A minibinder against ribonuclease VapC

The target was ribonuclease VapC from Verrucomicrobiales: MSFKILPDTSAWISFFRDATDETGLKLRKLIELEADIYLCGPIVTEVLQGIRHDKDYKKILKLFELPDYFVMDCEVYEYAAEIYRGCRAKGFTIRSTMDCLIAATAITQDAHLLHQDRDYESIARVFPLKIW

The starting binder was a helical protein of 94 residues: SKQARIAEALAMLRDDINDNPPAIVQILRLLLSLIKKEVRRERASPSSSGETEREVREFLREVIRIARELLRKTDDPRIRDVLEEMIREAERLL

The predicted pose of the binder on its target:
């Protein structure tokens, strides 16, 4: 059985730093198991904007050309707004619009999100977000 | 094309070997996983020209070359085990 995996921003940062945190190790294992790894626009933007050294920026830019991308459309944008509003109605204020966009993308694409941000756990309590 | 992007990434990694940047081994592992995906696609539905098969075999050989060069630069037995396994995996697919 092959699952679509969407590693969030923190997973990629840990992976590129060769860090030993739980999320970085999970991404390494998923790559070793040849999981179906995807990117999406918000994740790429967040990772790239955090890179301080131009040499590292250029390398990661080229590497991010390789995985397949989930493409967003109006349905995803509208669903991201629904996620924010639905979570708020249940007492969960999601701090980042990007988290809502990423969650909407993962749900609509039937992908598992690899993350270490508690806002995604809040989203998963209200919406059918699959967590890896 | 996906093949052109893979070739470019391998060339970038080859240029970086002497700098031994952080995560170079993990990036090579990522590239190998993507190459293996292309190998499976090609062999499940071979192109009529055979050009894609020749390309993916050359990518596998390049992974082996990079992994062997990295082996010469490290004494860490855990890293050496990872590199040796990548070589065996690539060799099995040739």
């Amino acid at each position: 059985m092959s699952f679509k995996i969407l590693p969030d921003t923190s997973a990629w940062i840990s992976f590129f730093r060769d860090a030993t945190d739980e999320t970085g190790l999970k991404l390494r294992k998923l790559i070793e198991l040849e999981a179906d790894i995807y990117l999406c626009g918000p994740i790429v933007t967040e990772v790239l904007q955090g890179i301080r050294h131009d040499k590292d920026y250029k390398k990661i830019l080229k590497l991010f050309e390789l995985p397949d991308y989930f493409v967003m459309d109006c349905e995803v944008y509208e669903y991201a707004a629904e996620i924010y509003r639905g979570c708020r109605a249940k007492g969960f204020t999601i701090r980042s619009t990007m988290d809502c966009l990423i969650a909407a993308t993962a749900i609509t694409q039937d992908a598992h999100l690899l993350h270490q941000d508690r806002d995604y756990e809040s989203i998963a309590r209200v919406f059918p977000l699959k967590i890896w | 094309s996906k093949q052109a992007r893979i070739a470019e990434a391998l060339a970038m990694l080859r240029d970086d070997i002497n700098d031994n940047p952080p995560a170079i081994v993990q990036i090579l592992r990522l590239l190998l996983s993507l190459i293996k995906k292309e190998v499976r696609r090609e062999r499940a539905s071979p192109s009529s020209s055979g050009e894609t098969e020749r390309e993916v075999r050359e990518f596998l050989r390049e992974v082996i070359r990079i992994a062997r060069e990295l082996l010469r630069k490290t004494d860490d037995p855990r890293i050496r085990d990872v590199l040796e396994e990548m070589i065996r995996e690539a060799e099995r697919l040739l």

The site on the target was largely helical. Trp12, Phe15, Phe16, Ile31, Ile60, Leu63 and Leu66 formed its hydrophobic part, bordered by basic Arg28, Lys55, Lys58, Lys59 and Lys62 and acidic Asp18, Glu32, Glu34, Asp36, Asp56, Glu65 and Asp68. The binder faced it mainly with its first two helices.

All structures and effects on binding were computed, not measured. Each candidate was built on and compared with the template, the best design up to that point.

The first candidate carried P22A/L31Q, in the binder's second helix, where Pro22 grazed target Phe16 and Leu31 grazed target Leu66. In the computational screen, the pair was predicted to weaken binding greatly. Gln31 lay against target Leu63, Ala22 brushed target Asp18, and binder Ala23 and Ile27 lost their packing on target Phe16. A polar amide may have suited the leucine surface poorly, though removing the proline could also have contributed.

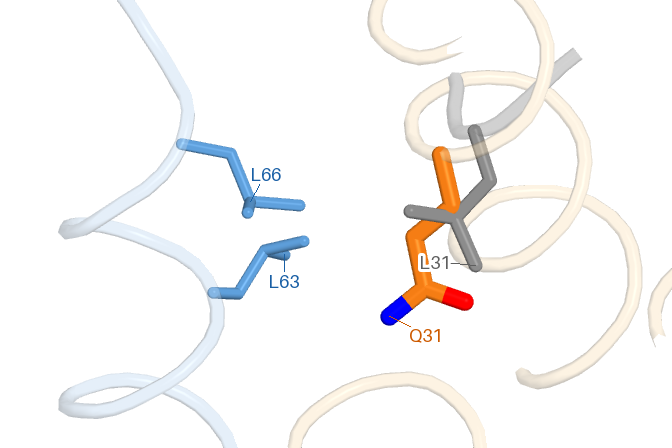
L31Q beside target Leu63 and Leu66, with the old side chain gray, the new one orange and target residues blue. Here and below, any dashes link polar atoms that lie close in one sampled model; the text follows the consensus of the predictions, so the two can differ.

R29Q/K37N removed two positive charges from the same helix. Arg29 packed on target Ile31 and Glu32, while Lys37 formed salt bridges with target Asp36 and Asp68. This binder was expected to bind far less avidly than the template. It could not be placed reliably on the target, so the loss of the salt bridges was only a possible cause.

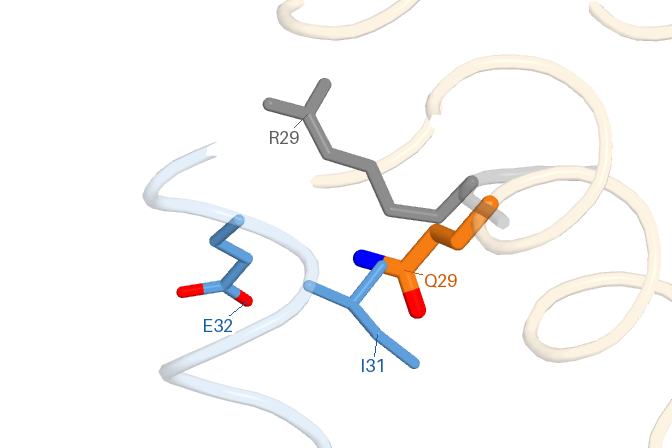
R29Q with target Ile31 and Glu32.

K36R changed a second-helix lysine that lay against target Glu34 and paired with its charge. Predicted binding went up sharply, and the candidate became the template. Arg36 kept both interactions, while binder Asp19 and Ile24 gained contacts with target Lys59. Arginine's longer reach and broad guanidinium group may have held the carboxylate better, although the local contacts did not explain so large a gain.

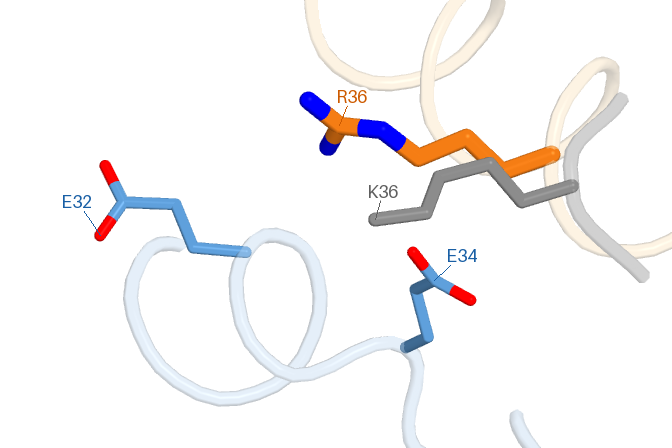
K36R with target Glu32 and Glu34.

I27L altered a second-helix residue nestled among target Phe16, Lys59, Ile60 and Leu63. According to the model, it decreased binding. Leu27 kept the other partners but lost Ile60, suggesting that the position of the side-chain branch mattered here.

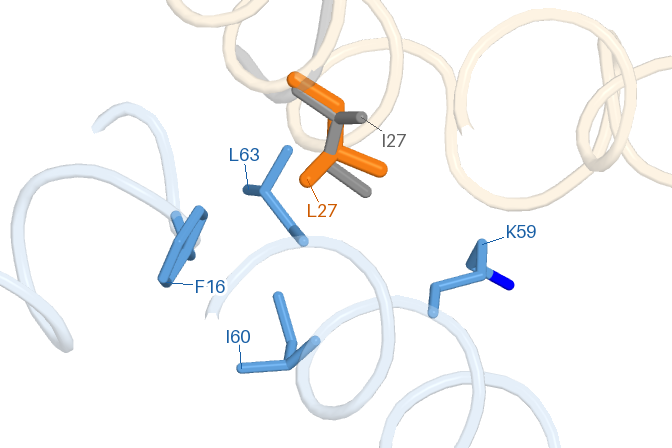
I27L among target Phe16, Lys59, Ile60 and Leu63.

A23L/Q26L placed two leucines early in the second helix. Ala23 only skimmed target Phe16, whereas Gln26 hydrogen-bonded to the backbone of target Phe15 and packed on target Phe15, Phe16 and Asp18. Where both were made, computed affinity slipped. Leu23 reached target Phe16, Asp56 and Ile60, and Leu26 kept the packing but could not form the hydrogen bond. Binder Ile27 also lost target Phe16 and Ile60. Either loss might have outweighed the added contacts.

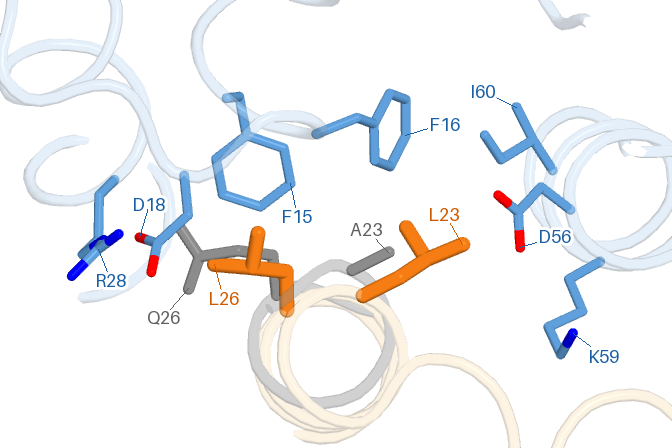
Q26L and A23L with target Phe15, Phe16, Asp18, Arg28, Asp56, Lys59 and Ile60.

D16Y/L93M replaced first-helix Asp16, which formed a salt bridge with target Lys55, and fourth-helix Leu93, which had no lasting target contact. The variant was expected to bind about as well as the template, which was retained. Tyr16 lay against target Lys55 and Lys59, and Met93 made no steady contact. Packing on the lysines may have compensated for the lost ion pair.

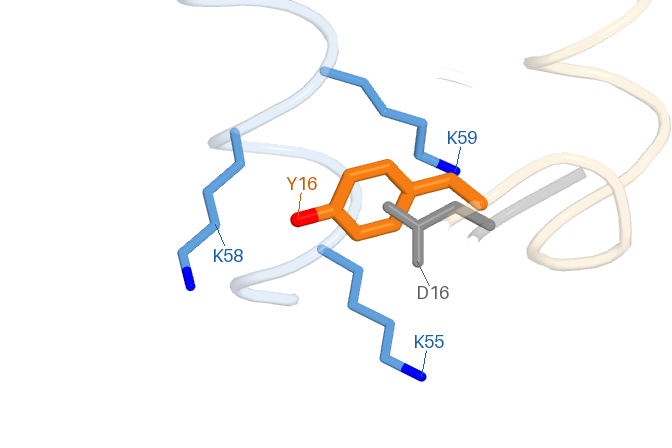
D16Y with target Lys55, Lys58 and Lys59.

Q26M/R41L exchanged Gln26, with its bond to the target backbone, and second-helix Arg41, which had no stable partner in this template. The screen predicted weaker binding. Met26 packed on target Phe15, Asp18 and Arg28, while Leu41 found no partner. The missing hydrogen bond was again a plausible cause, though the two substitutions were not separated.

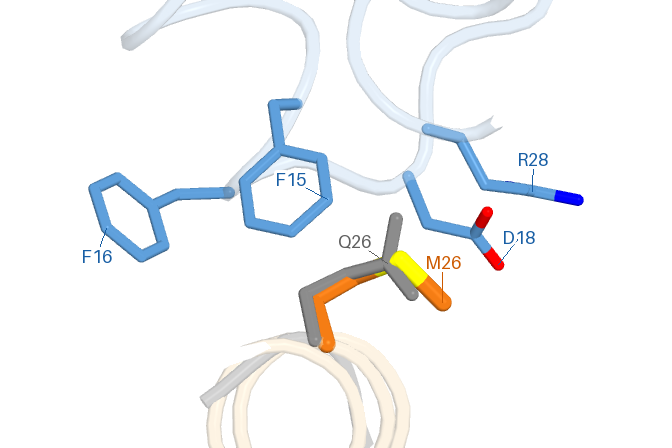
Q26M with target Phe15, Phe16, Asp18 and Arg28.

R36S shortened the binder side chain paired with target Glu34. The resulting binder was predicted to bind much less avidly than the template. Ser36 still hydrogen-bonded to Glu34, but the salt bridge and packing disappeared, as did the contacts of binder Asp19 and Ile24 with target Lys59. A short, neutral donor was apparently a poor replacement for a long cation.

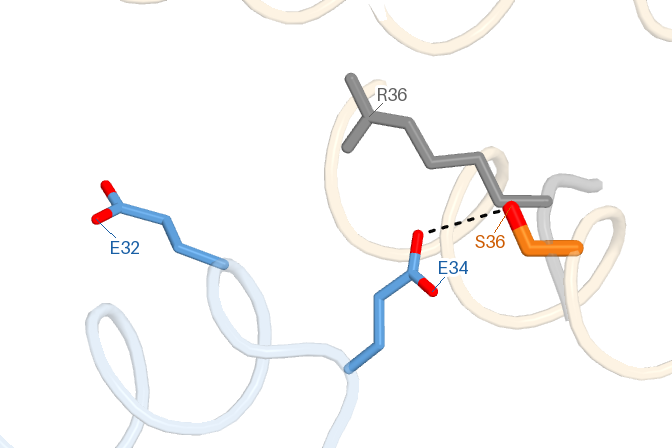
R36S with target Glu32 and Glu34.

L31F enlarged binder Leu31, which now rested on target Leu63. With this substitution, predicted binding went down steeply. No trustworthy arrangement of the complex emerged, so crowding by the rigid ring remained a conjecture.

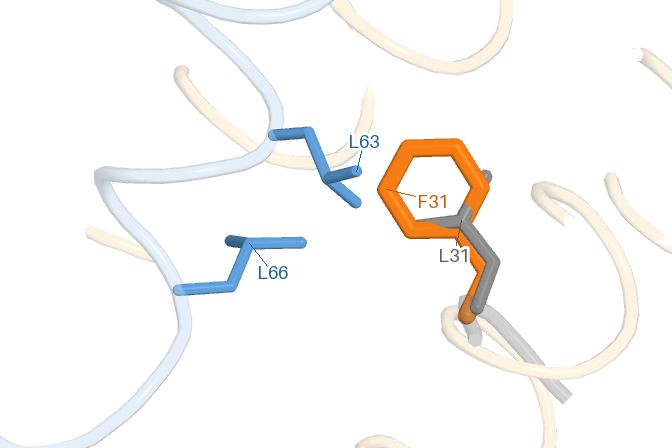
L31F with target Leu63 and Leu66.

D16N/I27Q put amides in place of Asp16, the partner of target Lys55, and Ile27, which contacted target Phe16, Lys59, Ile60 and Leu63. In the model, the pair decreased binding. Asn16 packed on target Lys59 without a salt bridge, and Gln27 retained only Phe16 and Leu63. Like Leu27, it missed Ile60, although the lost charge could also have mattered.

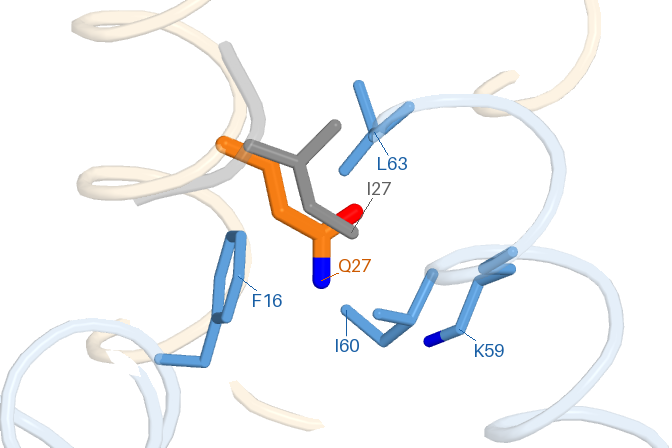
I27Q among target Phe16, Lys59, Ile60 and Leu63.

R29M neutralized binder Arg29, which in this template sat near the like charge of target Arg28. Computed affinity fell markedly. Met29 packed on target Arg28 and Glu32, while binder Met12 lost target Lys62 and binder Asp19 lost its salt bridge to target Lys59. The local contacts looked favorable and did not account for the result.

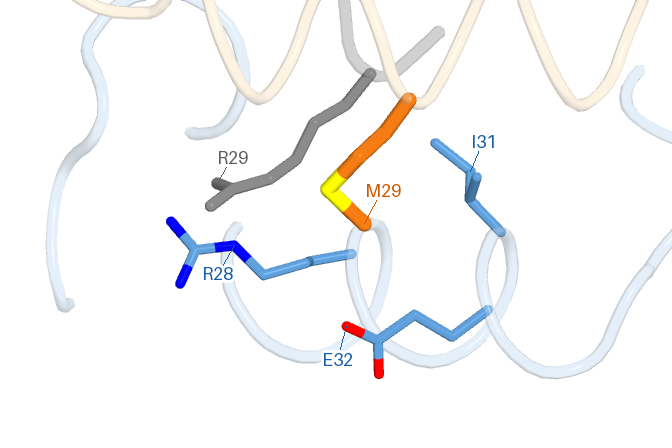
R29M with target Arg28, Ile31 and Glu32.

Q26V put a short, branched side chain in place of the glutamine bonded to target Phe15. The variant was expected to bind far less tightly than the template. Val26 still packed on target Phe15, Phe16 and Asp18 but made no hydrogen bond. Since this substitution came alone, it gave the clearest sign that packing could not replace the amide, although valine is also a poor helix former.

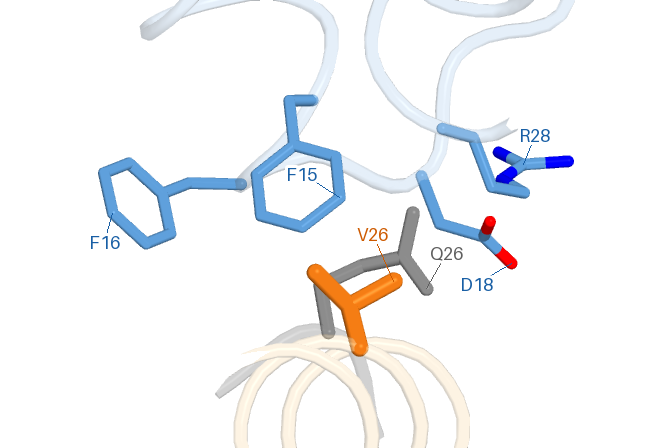
Q26V with target Phe15, Phe16, Asp18 and Arg28.

Q26A/S33I changed that glutamine along with second-helix Ser33, which lay against target Ile31 and hydrogen-bonded to its backbone. The screen predicted much weaker binding. Ala26 touched only target Phe15, and the binder's new Ile33 packed on target Ile31 and Glu34. Both bonds to the target backbone were gone, which probably cost more than the new packing returned.

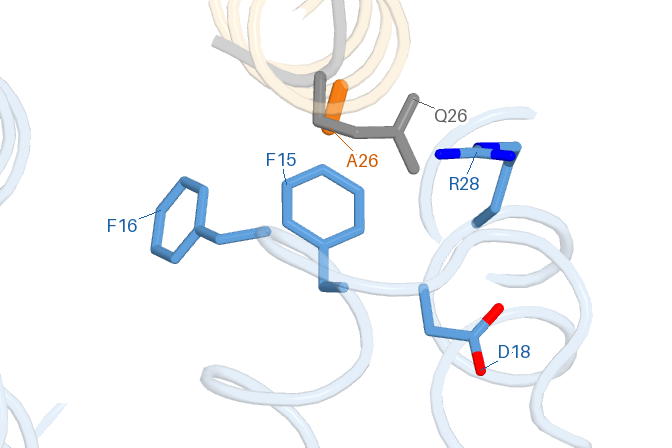
Q26A with target Phe15, Phe16, Asp18 and Arg28.

A23L/K73Q enlarged Ala23, which hardly reached target Phe16, and changed third-helix Lys73, which had no steady target contact. This binder was predicted to bind more avidly than the template and replaced it. Leu23 packed on target Phe16, Asp56 and Ile60, while Gln73 stayed free of the target. Binder Ile27 gave up Phe16 and Ile60, as it had in A23L/Q26L, so that earlier decline more likely arose at position 26. Leu23 probably filled spare room, though it was never tested alone.

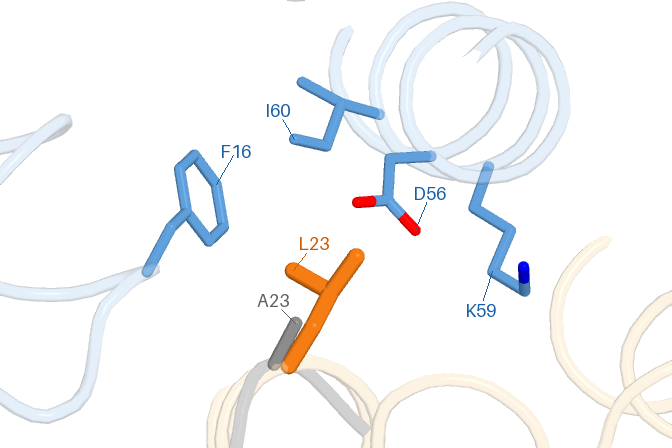
A23L with target Phe16, Asp56, Lys59 and Ile60.

R5K/R29L altered first-helix Arg5, in slight contact with target Glu65 and Leu66, and Arg29, still close to target Arg28. Predicted binding stayed about the same, and the template was kept. Lys5 packed on Glu65 and Leu66 and Leu29 on Arg28, but binder Lys2 lost its bonds to target Leu66 and Asp68. Gains and losses may have cancelled, and arginine was apparently not indispensable at position 29.

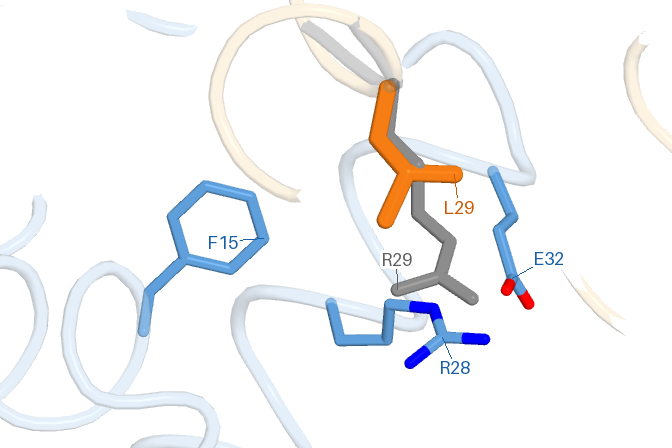
R29L with target Phe15, Arg28 and Glu32.

E8D/R29A shortened first-helix Glu8, which formed a salt bridge with target Lys62, and Arg29, the neighbor of target Arg28. According to the model, binding decreased. Asp8 scarcely reached Lys62, Ala29 only brushed target Ile31, and binder Asp16 lost its salt bridge to target Lys59. Aspartate may have been too short to keep the ion pair, but its effect was not isolated.

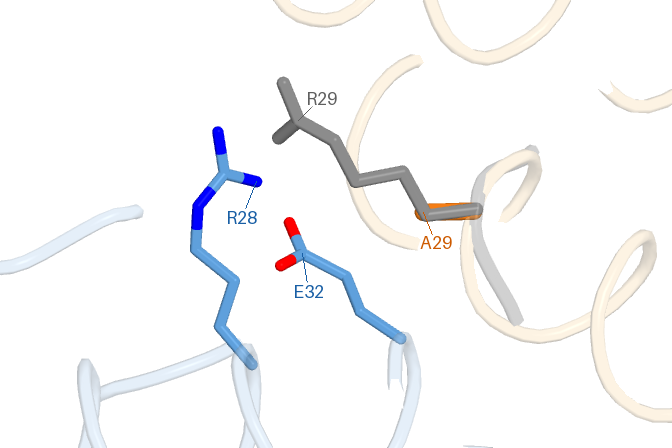
R29A with target Arg28 and Glu32.

The best design overall carried A23L/K36R/K73Q. It had a confidently modelled interface and was predicted to bind far better than the starting binder.

Its sequence was: SKQARIAEALAMLRDDINDNPPLIVQILRLLLSLIRKEVRRERASPSSSGETEREVREFLREVIRIARELLRQTDDPRIRDVLEEMIREAERLL

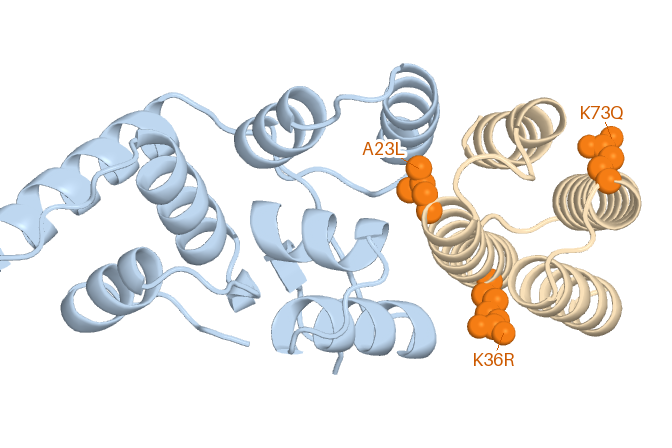
The final complex, with the target pale blue, the binder pale orange and the side chains that differ from the start as orange spheres.

The predictions favored a binder whose second helix covered the target's hydrophobic patch with closely fitted aliphatic side chains. These were Leu23 against target Phe16 and Ile60, Ile27 and Leu31 against target Leu63, Leu30 against target Trp12 and Ile31, and Leu34 against target Leu66. Polar groups aimed at the target backbone were also favored, above all Gln26 at target Phe15 and, less certainly, Ser33 at target Ile31.

At the rim, the predictions preferred arginine at binder position 36, opposite target Glu34. Binder Lys2, Lys37 and Arg40 also met target acids, while binder Glu8, Asp16 and Asp19 met target lysines, with tyrosine apparently tolerated at 16. The changes to avoid were nonpolar residues at binder position 26, serine at 36, phenylalanine at 31, leucine at 27 and methionine at 29. Glutamine at 27 or 31, aspartate at 8 and asparagine at 37 were also suspect, though each appeared only alongside another substitution.